The binder covers a mostly helical patch on profilin, an actin-binding protein, here from a gastropod. Helical stretches near the two ends of the target chain form most of this surface, with a loop at one edge. Small residues lie among tyrosines, leucines and charged side chains.

Target sequence: MSWNTYTDRLVESKVELCAIHGKNGAPWAQVPGFSCTPDEVLTVANAVSRNDNGIYGTGALMGGKRWTVIRLEPDAALLVLKGKDPDNMKCTMVIALSTQAVIIGSNKDENVQGSAVRTAVEGLRDYLKQCGY

Starting design, an 83-residue minibinder: SEELREALREGEPEARFEFALDFASSVVNGEGTLSSYVSEVESVGAENKEILRFFYNLMRRYVERDGKPEDEEALERLRRLAQ

This is the structural model for those sequences.
Amino acid sequence: MSWNTYTDRLVESKVELCAIHGKNGAPWAQVPGFSCTPDEVLTVANAVSRNDNGIYGTGALMGGKRWTVIRLEPDAALLVLKGKDPDNMKCTMVIALSTQAVIIGSNKDENVQGSAVRTAVEGLRDYLKQCGY
Amino acid sequence: SEELREALREGEPEARFEFALDFASSVVNGEGTLSSYVSEVESVGAENKEILRFFYNLMRRYVERDGKPEDEEALERLRRLAQ
């Protein structure tokens, strides 16, 4: 079983841009054409784990694109973002923390609802957490 | 439906969660109703509480945020199955 099995499952759920990183920022899996740097991942993971509302003001870089924070939900270990650049401004990104991992997902197709992205990312996070990750 | 029975009763743990994730995704993407998927789970007589709780927790969060009024009854049926 490779970590690519899990990003493939997110793609099957219409989350066509996705990655899984360790909480140290290192990538475990990513789909072709979408990659986040360790610094990008650490920034958002720390904001979620520390409940740092400063991220609302700064936004985040993810995959080299700008995103604005819609919602930080620390009890759910979850961050919801909306794209801020011309090529992502109709996309929703959801970032969820498991025990060891940061699960990142976004729609590519603007017709995919943010709620669908969120449910898929949360589901994978919950499953990985049950598996000890 | 026959594949569902097999996965929920005799499948490997990963296969069971894969079906629960697929059901959840289908509900949220509008490809089926929560009521219809809960009815399938009821008809199979699934007793694996881990899978039922996993599916319930995903659907509860979705229904609380974005659910339709008709989803509330289906969610309650699923809650009872998962207890």

The binder meets the target with helices 2 and 4. Candidates are made by editing the running best, initially the starting design, and are compared with it. All structures and changes in binding here are computed, not measured.

Problem: What does E31Y/Y62L, in a binder loop and helix 4, do to binding?

Solution: It brings a large predicted loss. Beforehand, the binder's E31 only grazes the target's K14, and its Y62 lightly touches the target's S115 and T119. Afterward, the candidate cannot be placed reliably on the target. Such faint contacts do not explain the loss, and neither edit can be singled out.

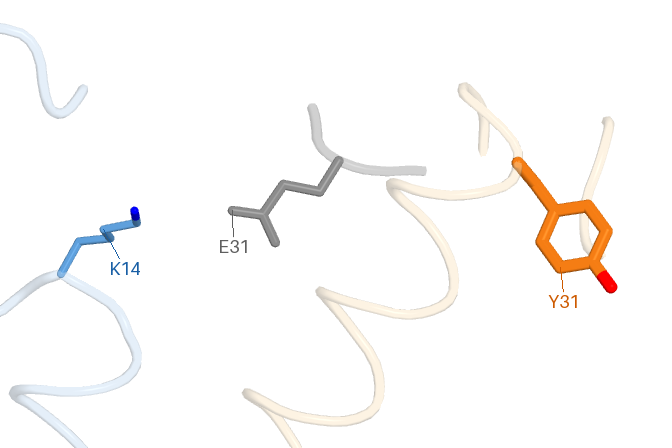
E31Y is laid onto the earlier pose near target K14, with the old side chain gray, the new one orange and the target residue blue. Only one of the repeated predictions is pictured each time, with dashes for its possible hydrogen bonds; the text follows the consensus of the predictions, so the two can differ.

Problem: How does F54N, in binder helix 4, fare?

Solution: The result is a predicted loss. The phenylalanine lies against the target's G123, D126 and Y127, whereas asparagine gives up that packing and makes a hydrogen bond to the target's Q130. Glycine leaves an open spot on a helix that a broad ring can cover, and the new polar contact probably cannot make up for uncovering it.

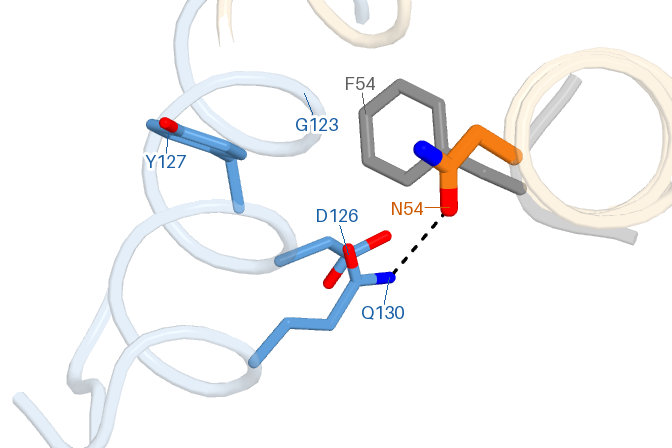
F54N is shown with target G123, D126, Y127 and Q130.

Problem: What follows from L58A/R65K, both in binder helix 4?

Solution: A large loss is predicted, and no dependable bound arrangement emerges. In the running best, L58 rests on the target's E122 and G123, while R65 lies against the target's R118 despite their like charges. Lysine keeps the positive charge, but alanine removes most of leucine's nonpolar surface. Lost packing is a plausible cause, though the two effects are not separated.

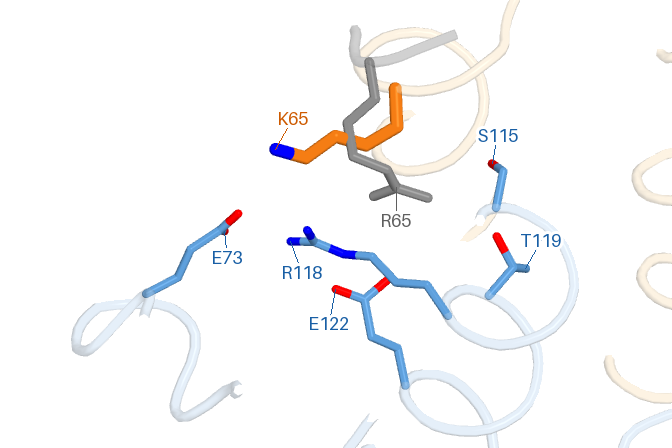
R65K is laid onto the earlier pose beside target S115, R118, T119 and E122.

Problem: What happens with L21Y/F54G, in binder helices 2 and 4?

Solution: This candidate shows a large predicted loss, and its placement becomes uncertain. The binder's L21, which brushes the target's R9 and G123, becomes a bulkier aromatic residue. Meanwhile, glycine removes the ring covering the target's G123, D126 and Y127, and may loosen the helix. That fits the F54N result, although the tyrosine could also contribute.

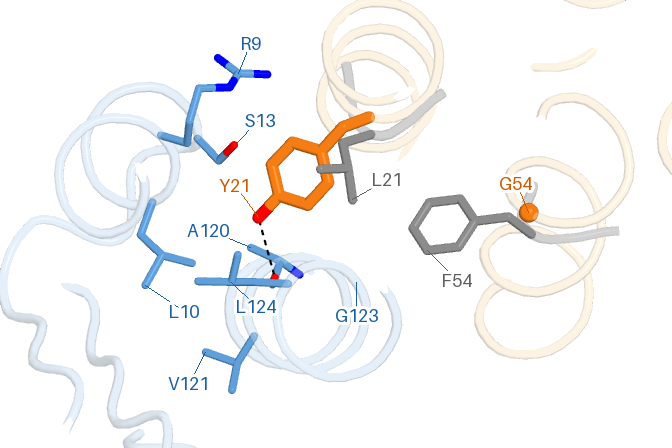
L21Y/F54G appears with target residues including R9, S13, A120, G123 and L124.

Problem: How does L58Q/M59L, at neighboring positions in binder helix 4, compare?

Solution: The predicted loss is large. Originally, L58 presses against the target's E122 and G123, and M59 just reaches the target's T119. With both changed, no convincing complex is found. Glutamine may put a polar amide where nonpolar packing is preferred, but the branched leucine replacing methionine could also fit poorly.

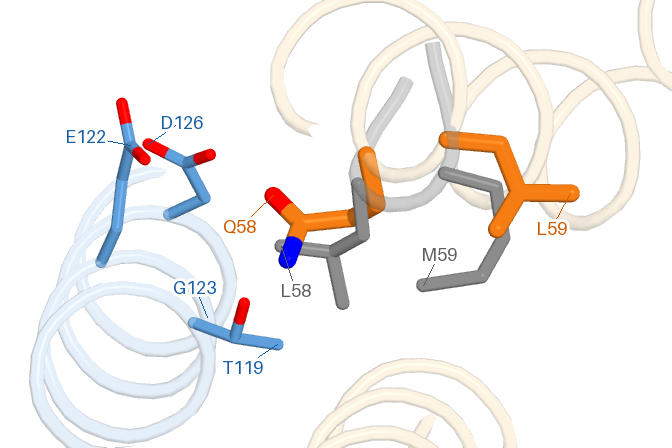
L58Q/M59L is drawn with target T119, E122, G123 and D126.

Problem: What is the effect of V28E, in binder helix 2?

Solution: It gives a predicted gain and becomes the running best. Like valine, glutamate sits against the target's S115, A116 and T119, but it adds hydrogen bonds to T119 and the backbone of A116. Its longer side chain seems to preserve packing while bringing a carboxylate to nearby hydrogen-bond donors.

Elsewhere, the binder's R16 now lies on the target's Y127 and hydrogen-bonds to Q130, and the binder's F17 reaches the target's Y6. The binder's D66 loses its hydrogen bond to the target's S115. Some of the gain may therefore reflect a wider adjustment of the interface.

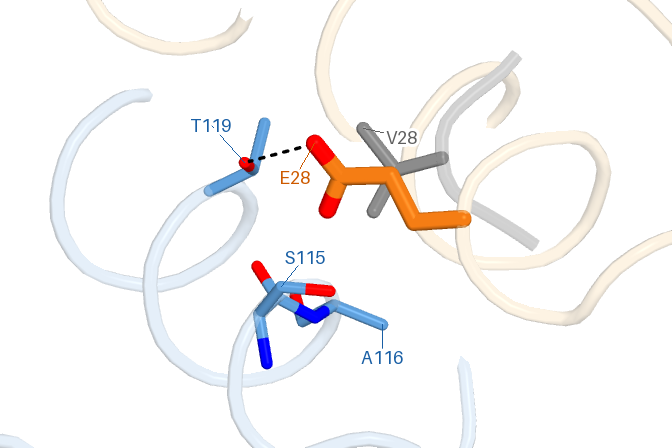
V28E is shown beside target S115, A116 and T119.

Problem: With V28E carried forward, what does A24H in binder helix 2 do?

Solution: It produces a large predicted loss. Alanine nestles against the target's A116, T119 and A120, while the histidine candidate has no reliable placement. A methyl group lets two helices approach closely, and an imidazole ring probably needs more room than this spot offers.

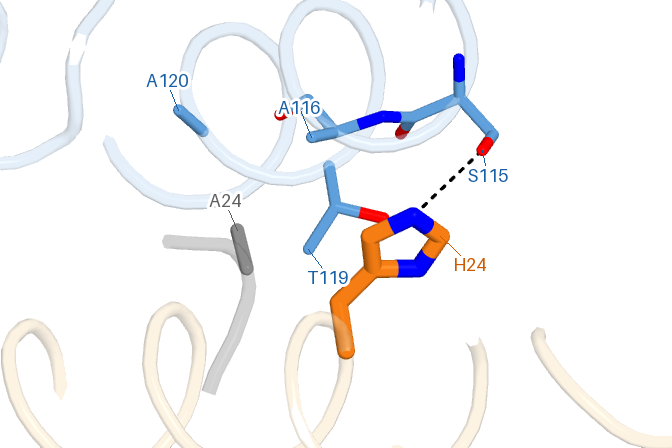
A24H appears with target S115, A116, T119 and A120.

Problem: How does binding respond to E14K, a charge reversal in binder helix 2?

Solution: The prediction is a large loss, with no trustworthy bound position. The binder's E14 makes only glancing contact with the target's Y127, which does not account for the result. Altered electrostatics, within the binder or across the interface, is one possibility.

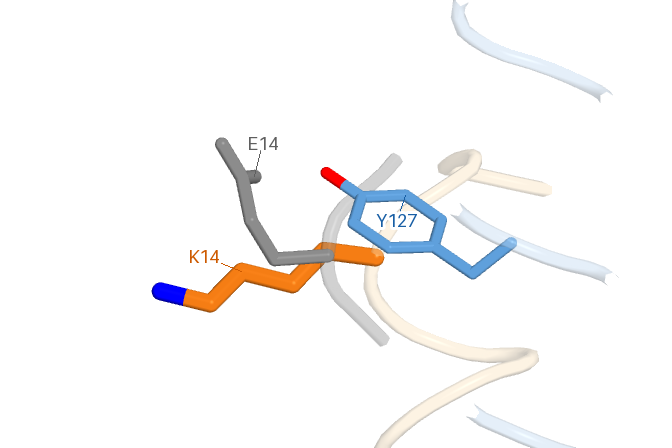
The binder edit E14K is shown near target Y127.

Problem: What comes of N29I, also in binder helix 2?

Solution: A predicted loss follows. Asparagine touches the target's V112 and hydrogen-bonds to the backbone of Q113. Isoleucine has no polar side-chain group and keeps no consistent target contact.

The binder's A20, F23 and V27 gain packing against the target's G123, T119 and S115, respectively, while its E18, A24 and S25 lose packing against the target's R9, A116 and S13. Releasing the target loop may let the helix settle less favorably.

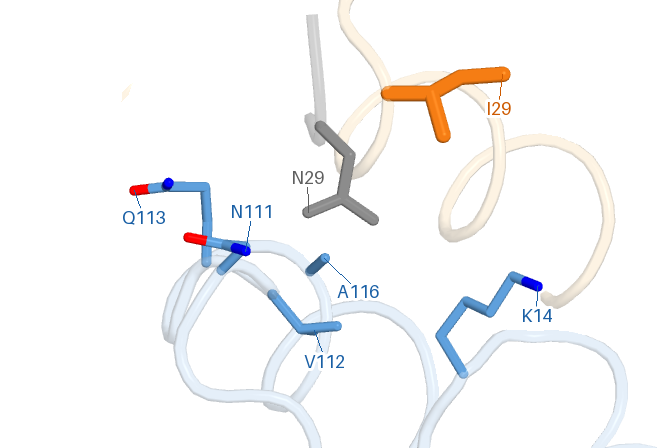
N29I is drawn with target K14, N111, V112, Q113 and A116.

Problem: Where does L58F, in binder helix 4, leave the design?

Solution: It leads to a large predicted loss. Leucine fits against the target's T119, E122 and G123, but with phenylalanine the complex is no longer well defined. Both residues are hydrophobic, so shape probably matters here. The earlier alanine and glutamine candidates are consistent with a preference for leucine, though each carries a second edit.

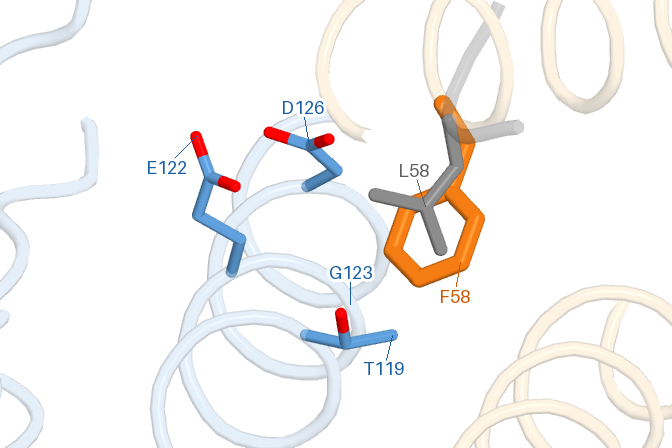
L58F appears beside target T119, E122, G123 and D126.

Problem: What does S25V, in binder helix 2, change?

Solution: A large loss is predicted. Both serine and valine contact the target's S13, so the local contact does not explain it. Farther away, the target's T119 loses packing from the binder's L58 and a hydrogen bond from the binder's R65. Valine branches close to the backbone and might nudge the helices out of position, but this is tentative.

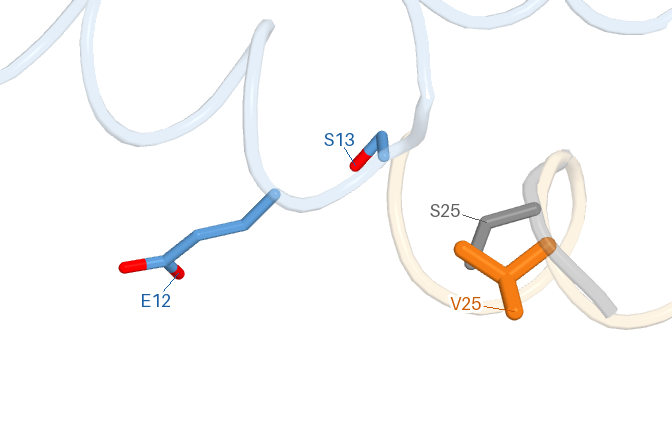
S25V is shown with target E12 and S13.

Problem: How does E18L/D66E, in binder helices 2 and 4, turn out?

Solution: The pair yields a predicted gain and joins V28E in the running best. The binder's E18 has packing and a salt bridge with the target's R9, which leucine only skims. At binder position 66, aspartate and glutamate alike hardly reach the target's S115.

The target's R9 finds a new salt-bridge partner in E3 of binder helix 1, and the binder's A20 settles on the target's G123. The binder's E28 gains a hydrogen bond to the backbone of the target's Q113 while losing its packing and hydrogen bond with T119. The binder's S25 also loses its packing on the target's S13. This rearrangement may underlie the gain, but neither edit can be credited alone.

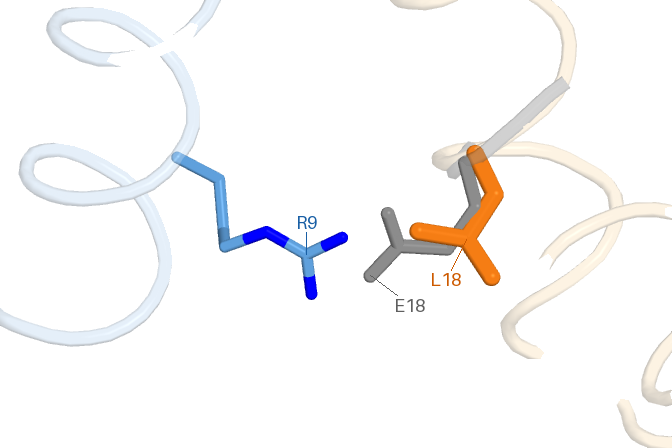
E18L is drawn beside target R9.

Problem: On this background, what is the effect of L21K in binder helix 2?

Solution: The edit causes a large predicted loss and leaves the binder's position unresolved. In the running best, L21 is tucked against the target's R9, S13 and A120. Lysine would bring a positive charge into that packed spot, close to an arginine, so repulsion and the cost of shedding water are both plausible causes.

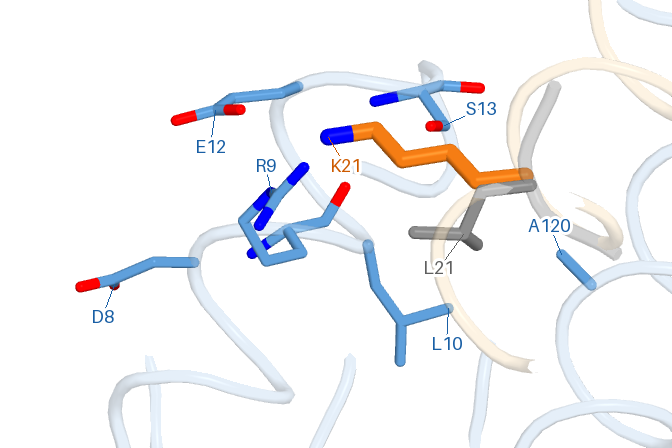
L21K is laid onto the earlier pose among target residues including R9, L10, S13 and A120.

Problem: What results from A24R/R65W, in binder helices 2 and 4?

Solution: The outcome is a large predicted loss, without a reliable complex. The binder's A24 sits close against the target's A116, T119 and A120, where arginine, like histidine, is probably too big. The binder's R65 lies along the target's R118 and forms a salt bridge with E122, which tryptophan cannot make. Either edit, or both, could be responsible.

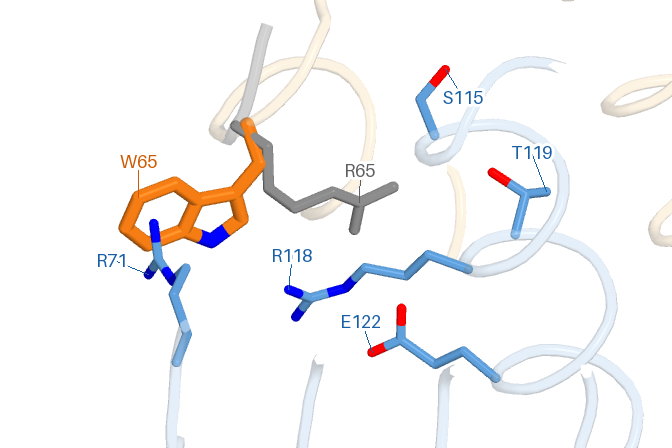
R65W is laid onto the earlier pose near target R71, S115, R118, T119 and E122.

Problem: How does F17L/R61H, in the same two helices, perform?

Solution: It shows a large predicted loss. The binder's F17 contacts the target's Y6, R9, L124 and Y127, and leucine retains all but R9. The binder's R61 rests on the target's E122 and forms salt bridges with E122 and D126, whereas the shorter, mostly neutral histidine only brushes E122. Losing those charge pairs is a likely contributor, though reduced packing by leucine may matter too.

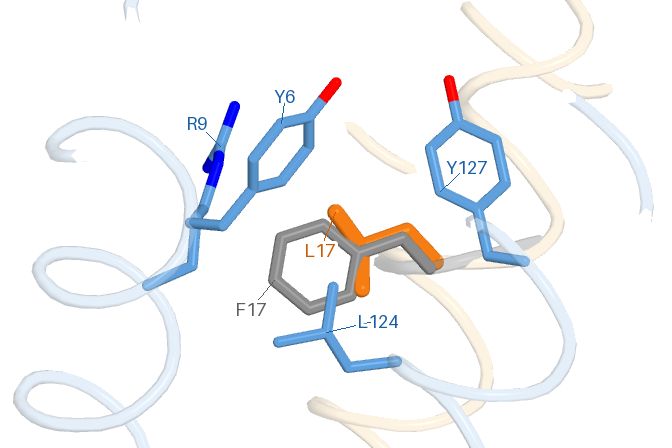
F17L appears with target Y6, R9, L124 and Y127.

Problem: What does L18Y/F54Y, placing tyrosines in binder helices 2 and 4, do?

Solution: A large predicted loss results, and the candidate cannot be positioned with confidence. The binder's L18 scarcely meets the target's R9, while its F54 covers the target's G123, D126, Y127 and Q130. An added hydroxyl may be hard to accommodate in that patch, but the new ring at binder position 18 could also be disruptive.

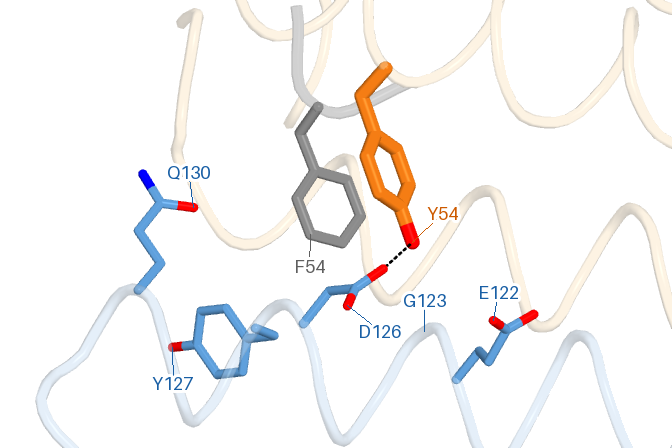
F54Y is shown with target E122, G123, D126, Y127 and Q130.

The best design overall carries E18L/V28E/D66E. It shows a large predicted gain over the starting design, and its interface is modelled with confidence.

Final sequence: SEELREALREGEPEARFLFALDFASSVENGEGTLSSYVSEVESVGAENKEILRFFYNLMRRYVEREGKPEDEEALERLRRLAQ

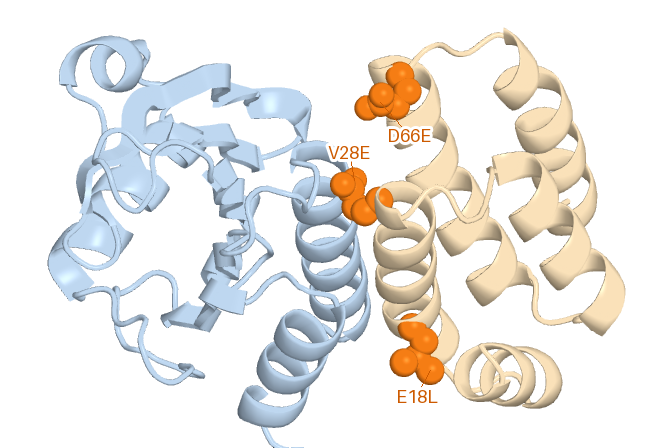
The whole final complex is shown with the target pale blue, the binder pale orange and the side chains that differ from the start as orange spheres.

Against this target, the predictions favor a closely fitted nonpolar center. On binder helix 2, an aromatic F17 spans the target's Y6, R9, L124 and Y127, and an aliphatic L21 meets the target's R9, S13 and A120. Small side chains allow a close approach, with A20 on the target's G123 and A24 on its A116, T119 and A120. From binder helix 4, F54 and L58 cover the surface around the target's G123. Single edits support the choices at binder positions 21, 24, 54 and 58, while the case for F17 rests mainly on its contacts.

Around that center, the predictions favor polar side chains that reach a partner. Glutamate at binder position 28 accepts a hydrogen bond from the target backbone, at Q113 in the final design, and is the only edit with a predicted gain on its own. The binder's R61 pairs with the target's E122 and D126, its R65 with E122, and its E3 with the target's R9, while its R16 hydrogen-bonds to the target's Q130.

The predictions disfavor bulk at binder position 24, a positive charge at 21, a small polar residue at 54 and an aromatic ring at 58. They also favor keeping the binder's E14, S25 and N29 over the replacements tried, so a position with little visible contact should not be assumed free to change.